Designing a minibinder against Lactobacillus 6-carboxy-5,6,7,8-tetrahydropterin synthase

The surface covered by this 82-residue binder comprised one face of a target helix, the turn and strand after it, and the end of the target chain. All structures and binding effects here came from computation rather than measurement.

Target sequence: MEKGRGSYKIISFLNAFTTFRMGNHIGSRNANTFEITCYIQTTKNFVTFSELEDAVNNVVRSLTDKDLNMLPKFANKDFSVEILTEYLAVMINNELFVNGNRLVKIEVAQSPTKIFCLDFE

Starting binder: MLEYLRRLASLDEAAFDEVMRSPGNEDFGYAAFNVQLLARYYGGEPLPTFAEFWEEVARDRELRRALRRNVRRQARELERRQ

This is the structural model for those sequences.
């Protein structure tokens, strides 16, 4: 890790549905817009914002317009912003990795005032 | 990072241990960290920070053995796709 290097900040939005469950009762399907903020560092002398955006959005678009509660990758557990954030962090970091970049922090806002954060430093 | 991953995958157990126990090898550390994050995530285990991972891997031989297996597997998968 190189000292004094800045981070790149990429913001993306995920439009997806959630369906709340209470035992045997299935509630309404809700439309959500999650704001995803990625803090990224590079090992290269040069990187474009476009390269970083592509890595982030390849993962985000895989979830777009889907019901997150119904996806096998989230198991049979009710959706939580924490579960979504862990998935995004791991998959986005893996996308960034191939080009010499790494995710150092991610923030996923369920709403403007409700944000879950993971720091990987 | 792919180059560091490939180099790690080529190391025998003793050389792998030496790299993972040396604090100056952070680029190798970050390559292995990606492998560890995937393993922890699919194993349903808490995700570490890099600092936690780097300290743990230096002192835990069983972790290093498991990590080496996963590093080699991931490197083979990436080569197959080229």
């Amino acid at each position: 890790m190189e000292k004094g290097r800045g981070s790149y900040k990429i913001i993306s939005f995920l439009n997806a549905f959630t369906t709340f469950r209470m035992g045997n009762h299935i509630g309404s399907r809700n439309a959500n817009t999650f704001e995803i903020t990625c803090y990224i560092q590079t090992t290269k002398n040069f990187v474009t914002f476009s390269e970083l955006e592509d890595a982030v959005n390849n993962v985000v678009r895989s979830l777009t317009d889907k019901d997150l509660n119904m996806l096998p990758k989230f198991a049979n557990k009710d959706f939580s912003v924490e579960i979504l954030t862990e998935y995004l962090a791991v998959m986005i970091n893996n996308e960034l990795f191939v080009n010499g970049n790494r995710l150092v922090k991610i923030e996923v806002a369920q709403s403007p005032t409700k944000i879950f954060c993971l720091d990987f430093e | 990072m792919l180059e560091y991953l490939r180099r790690l995958a080529s190391l025998d157990e003793a050389a792998f241990d030496e790299v993972m126990r040396s604090p100056g090898n952070e680029d190798f550390g970050y390559a292995a960290f990606n492998v560890q994050l995937l393993a922890r995530y699919y194993g349903g285990e808490p995700l570490p920070t890099f600092a936690e991972f780097w300290e743990e891997v230096a002192r835990d031989r069983e972790l290093r053995r498991a990590l080496r297996r996963n590093v080699r597997r991931q490197a083979r998968e990436l080569e197959r796709r080229q």

The binder's first and third helices lay against the target helix, while a loop and the start of the fourth met target Phe120 and Glu121. Each design was compared with the baseline, the best design up to that point.

With Tyr30Phe, Phe33Tyr and Tyr42Phe, all in the third helix, predicted engagement of the target persisted about unchanged. Phe30 gave up a hydrogen bond to target Arg102 but touched it and target Met1. Tyr33 traded packing on target Phe120 for a hydrogen bond to its backbone, and Phe42 still met target Met91. Binder Leu37 lost Phe120, and binder Tyr41 lost Met91. Gains and losses may have cancelled, and the baseline stood.

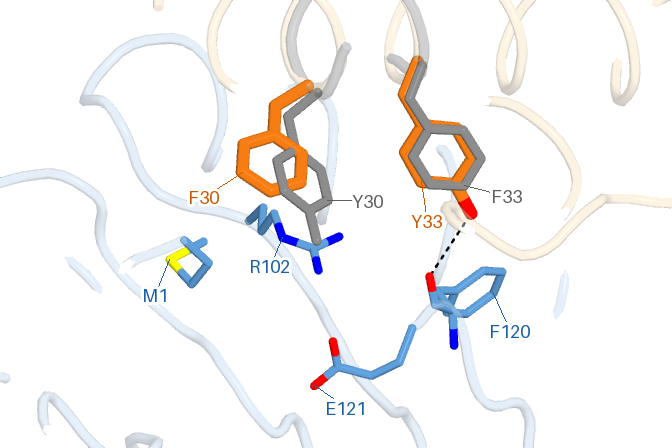
Tyr30Phe and Phe33Tyr near target Met1, Arg102, Phe120 and Glu121, with old side chains gray, new ones orange and target residues blue. Each close-up shows one of several predicted models, with close polar atoms joined by dashes; the text goes by what most predictions agree on, which may be fewer bonds.

The Tyr30Leu form was predicted to grip the target more tightly, and it became the baseline. Leucine kept the packing on target Arg102 without tyrosine's hydrogen bond. That bond was apparently dispensable, and a smaller nonpolar group may have fitted better along the arginine's aliphatic stem.

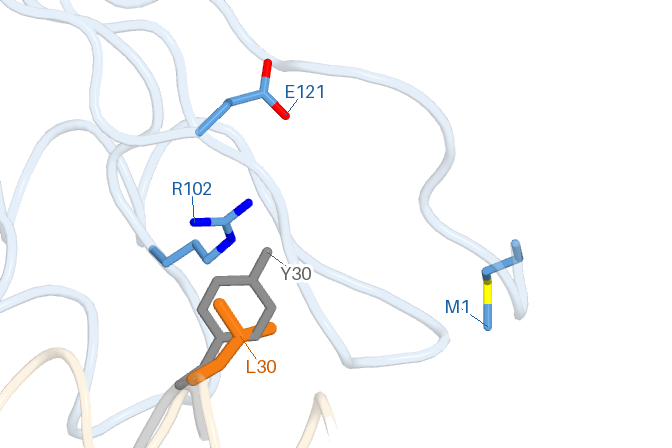
Tyr30Leu beside target Met1, Arg102 and Glu121.

Computed affinity sank far below the baseline with Leu2Phe, Asn34Asp and Leu37Ala, which left no reliable bound structure. In the first helix, Leu2 had covered target Phe97 and Val98. In the third, Asn34 had hydrogen-bonded to target Asn93 and Asn94, and Leu37 had rested on target Phe120. Aspartate adds charge and cannot donate like an amide, but no single substitution could be blamed.

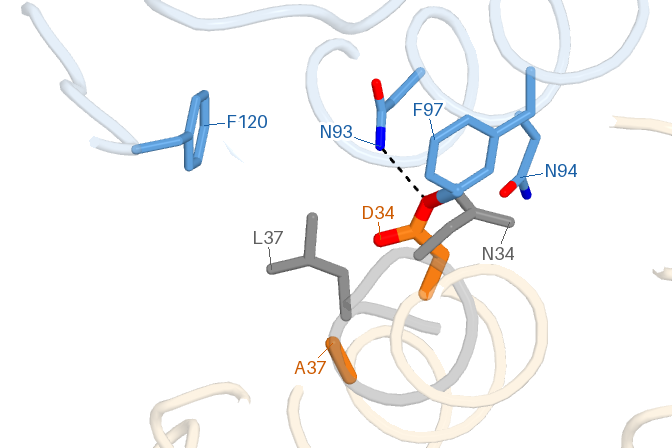
Asn34Asp and Leu37Ala among target Asn93, Asn94, Phe97 and Phe120.

Leu2Arg reduced modelled engagement. Arginine found no lasting contact where leucine had covered target Phe97 and Val98, probably because a charged group suited that greasy patch poorly. Binder Leu5 also left Phe97 and binder Met1 left target Arg102, though binder Leu37 reached target Asn93.

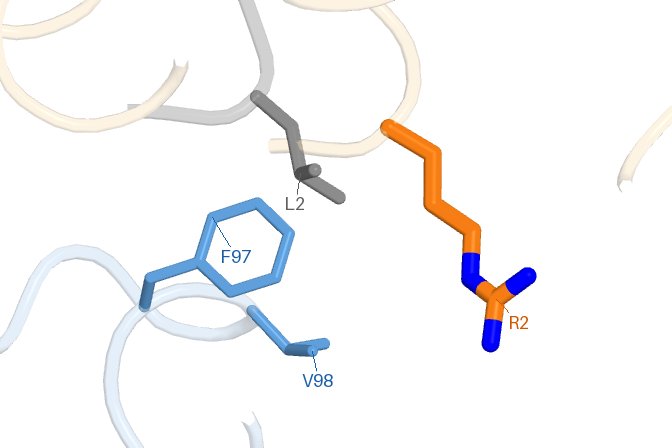
Leu2Arg next to target Phe97 and Val98.

Carrying Ala31Tyr, Leu37Lys and Leu38Val in its third helix, the binder was predicted to bind far more loosely. No trustworthy complex emerged. The original residues had lain on target Phe97, on Phe120, and on Val90 and Asn94, respectively. Added bulk, buried charge and shorter reach were all possible causes.

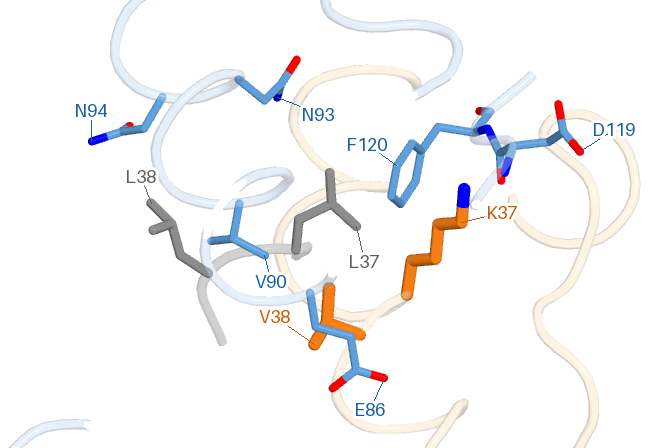
Leu37Lys and Leu38Val, laid onto the earlier design's pose, near target Val90, Asn93, Asn94 and Phe120.

Given Leu38Val alone, the binder was expected to bind worse. Leucine had sat snugly on target Val90 and Asn94, whereas valine, a carbon shorter, only grazed them. The milder loss suggested that this substitution was only part of the preceding design's trouble.

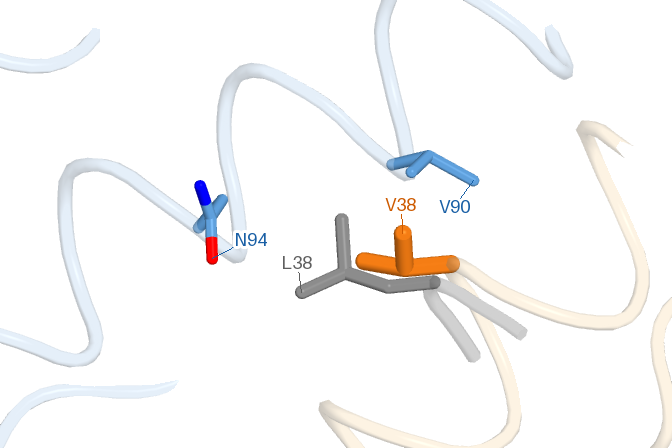
Leu38Val facing target Val90 and Asn94.

With Leu2Arg, Ala39Ile and Tyr41Phe, predicted engagement waned sharply. Arg2 only brushed target Phe97 and Val98. In the third helix, position 39 stayed off the target, while Phe41 kept target Glu86, Tyr87 and Val90 but lost Met91. Binder Met1 also lost target Arg102, and binder Leu38 lost target Asn94. The drop exceeded that of Leu2Arg alone, so one or both of the other substitutions probably contributed.

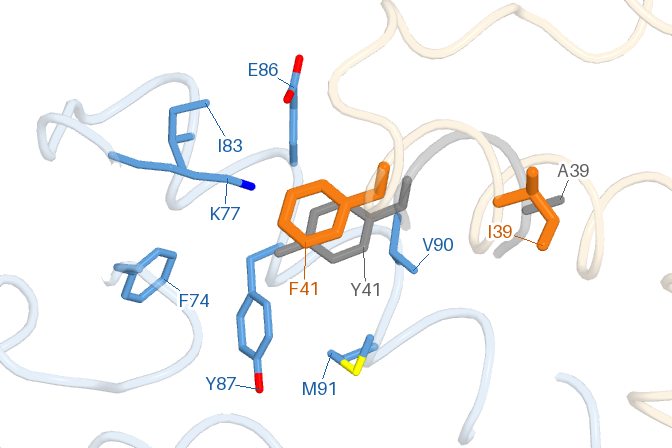
Tyr41Phe and Ala39Ile with target Glu86, Tyr87, Val90 and Met91.

The form with Met1Tyr, Leu37Phe and Ala51Asn had a much looser predicted grip. At the binder's tip, Tyr1 kept target Phe97 but lost Gly100 and Arg102. Phe37 added target Ala89 and Val90 to its Phe120 contact, and Asn51, in the fourth helix, kept the backbone hydrogen bond to target Glu121. Binder Tyr41 reached target Lys73, but binder Leu5 and Ala31 left Phe97, and binder Phe33 left Phe120. The larger side chains may have displaced their neighbours.

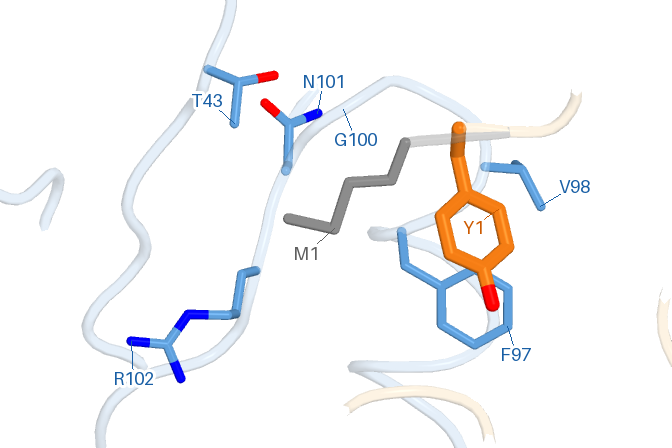
Met1Tyr near target Phe97, Gly100 and Arg102.

The Met1Phe variant's computed affinity fell below the baseline. The ring retained methionine's contacts with target Phe97, Gly100 and Arg102 and added Thr43, so contacts did not explain the loss. Flexible methionine perhaps followed this turn better than either aromatic replacement.

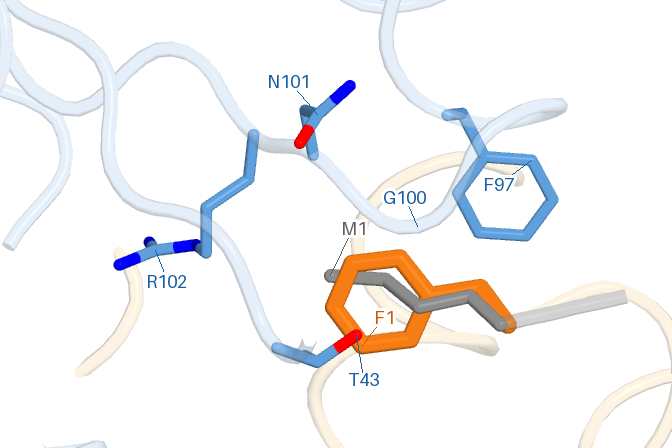
Met1Phe among target Thr43, Phe97, Gly100 and Arg102.

Leu47Met, in the loop after the third helix, greatly reduced predicted engagement. Both side chains touched target Glu86, Val90 and Phe120, leaving no obvious cause. Leucine's branched shape may have filled the space better.

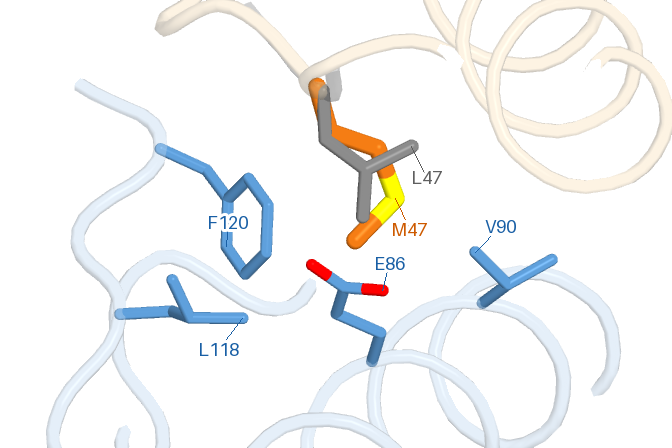
Leu47Met between target Glu86, Val90 and Phe120.

With Thr49Ser in the same loop, the modelled binder bound much like the baseline and did not replace it. Serine preserved both the packing on target Phe120 and a hydrogen bond to the backbone of target Glu121, so threonine's methyl group seemed unnecessary.

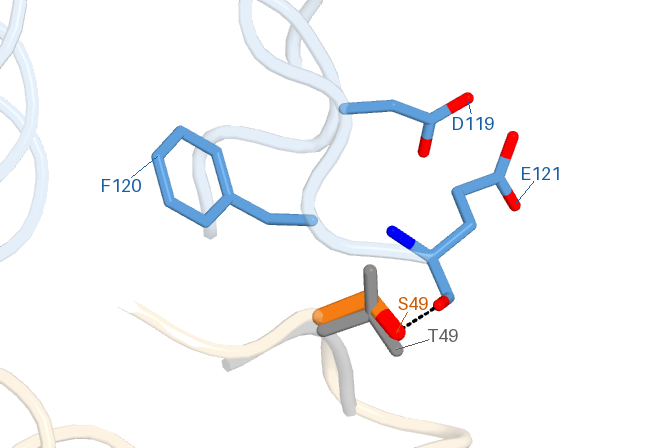
Thr49Ser alongside target Asp119, Phe120 and Glu121.

Given Leu47Ala, the binder was expected to bind far worse. No dependable bound arrangement was found. A lone methyl presumably could not span target Glu86, Val90 and Phe120 as leucine had. Together with the methionine result, this implied that both size and shape mattered in this loop position.

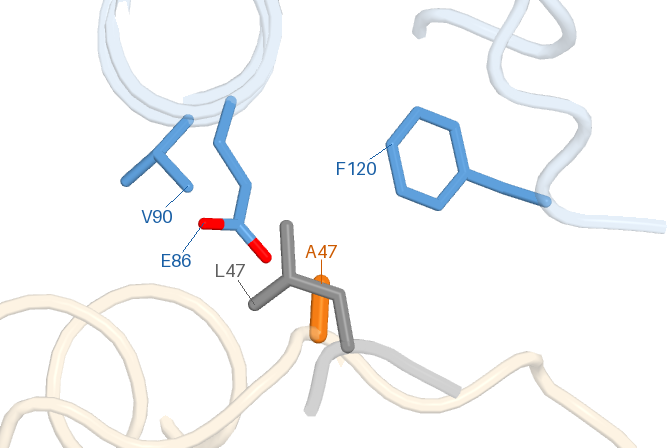
Leu47Ala near target Glu86, Val90 and Phe120.

Under Phe50Tyr, at the start of the fourth helix, computed engagement held steady, and the baseline stayed. The backbone hydrogen bonds to target Phe120 and Glu121 survived, as did packing on Glu121, and tyrosine also reached target Arg102. Elsewhere, binder Met1 traded Arg102 for target Val98, binder Asp27 hydrogen-bonded to target Thr43, and binder Leu30 met target Gly100. Binder Leu2 and Leu5 left target Phe97, possibly offsetting those gains.

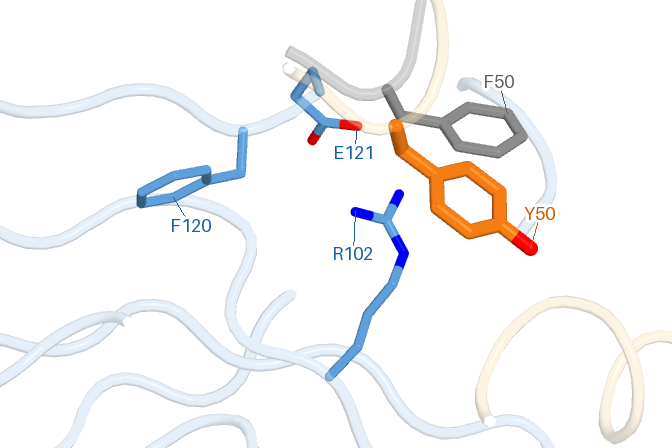
Phe50Tyr with target Arg102, Phe120 and Glu121.

The Gln74Met form was predicted to grip about as tightly, and it was not kept. From the fifth helix, glutamine had skimmed target Asn94, and methionine skimmed both Asn94 and Phe97. Such glancing contacts probably counted for little.

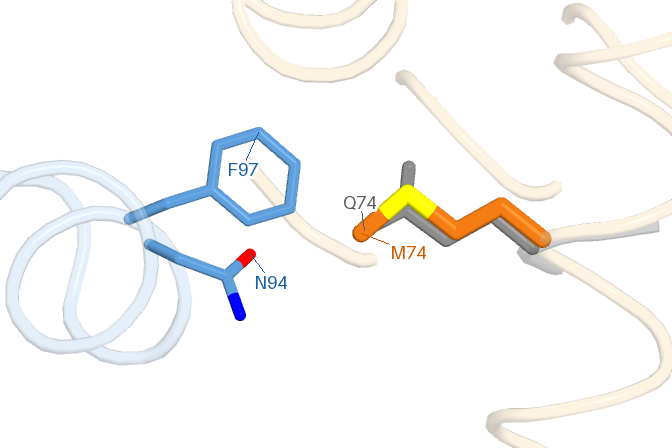
Gln74Met near target Asn94 and Phe97.

With Tyr4Leu, Thr49Ser and Arg61Pro, predicted affinity rose, and all three entered the baseline. Positions 4 and 61, in the first and fifth helices, had no persistent target contact before or after. Ser49 again behaved like threonine, and binder Ala31 left target Phe97. The contacts did not explain the gain. Since Thr49Ser alone had been neutral, an effect of the others on the binder's own fold was plausible but unproven.

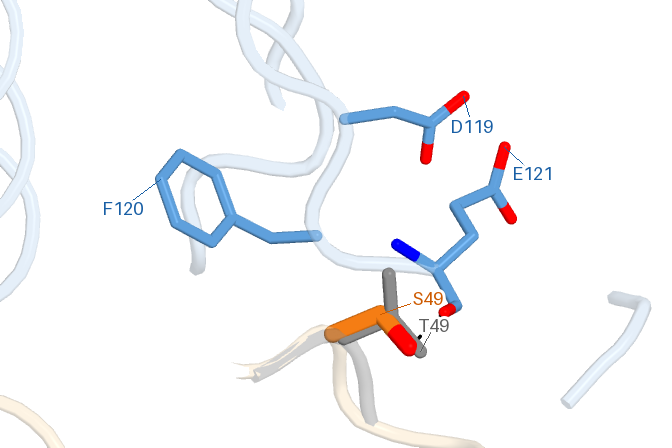
Thr49Ser beside target Asp119, Phe120 and Glu121.

Tyr42Met, late in the third helix, cut modelled engagement severely. Methionine lost tyrosine's contact with target Met91, and binder Leu38 came off target Val90 and Asn94. Phenylalanine had earlier kept the Met91 contact, suggesting that an aromatic ring helped seat this end of the helix.

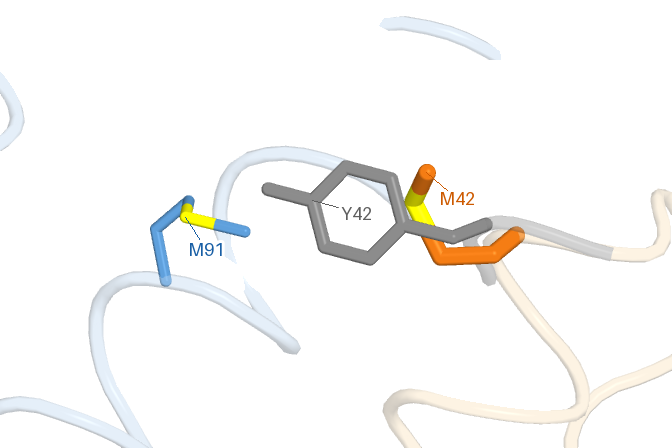
Tyr42Met opposite target Met91.

With Leu38Val placed on the updated baseline, the binder was again predicted to bind more loosely. Valine once more scarcely reached target Val90 and Asn94, supporting the idea that this site needed leucine's length.

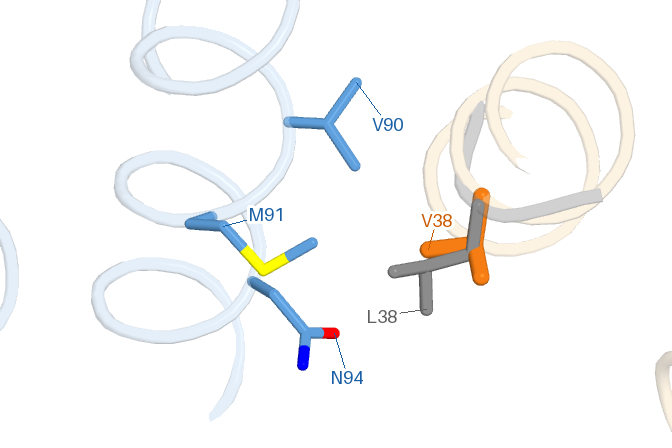
Leu38Val near target Val90, Met91 and Asn94.

The best design overall carried Tyr4Leu, Tyr30Leu, Thr49Ser and Arg61Pro. It was predicted to bind better than the start, with a confidently modelled interface.

Final binder: MLELLRRLASLDEAAFDEVMRSPGNEDFGLAAFNVQLLARYYGGEPLPSFAEFWEEVARDPELRRALRRNVRRQARELERRQ

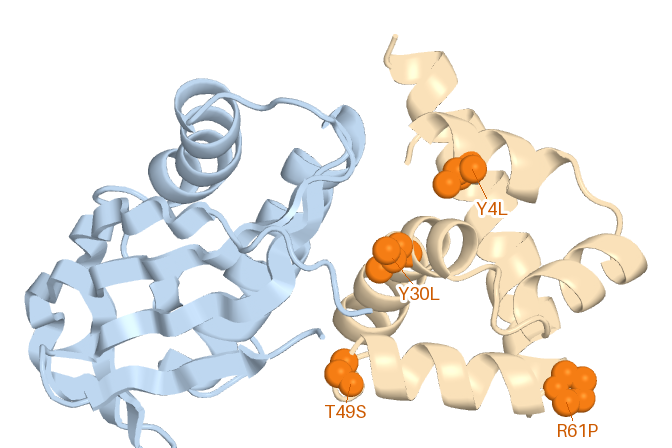
The final complex, with the target pale blue, the binder pale orange and side chains that differ from the start as orange spheres.

The predictions favored closely fitted nonpolar side chains on this target. Binder Leu2 covered target Phe97 and Val98, Leu38 reached Val90 and Asn94, and Leu47 sat between Glu86, Val90 and Phe120. They also favored methionine at binder position 1, leucine at 30 against target Arg102, and an aromatic ring at 42 against target Met91. Binder Asn34, Leu37 and Tyr41 looked worth keeping, although none was changed alone. At the target's chain end, a small hydroxyl side chain at binder position 49 and the backbone of 50 and 51 supplied hydrogen bonds. The predictions argued against an aromatic ring at binder position 1, arginine at 2, shorter side chains at 38 or 47, and methionine at 42 or 47.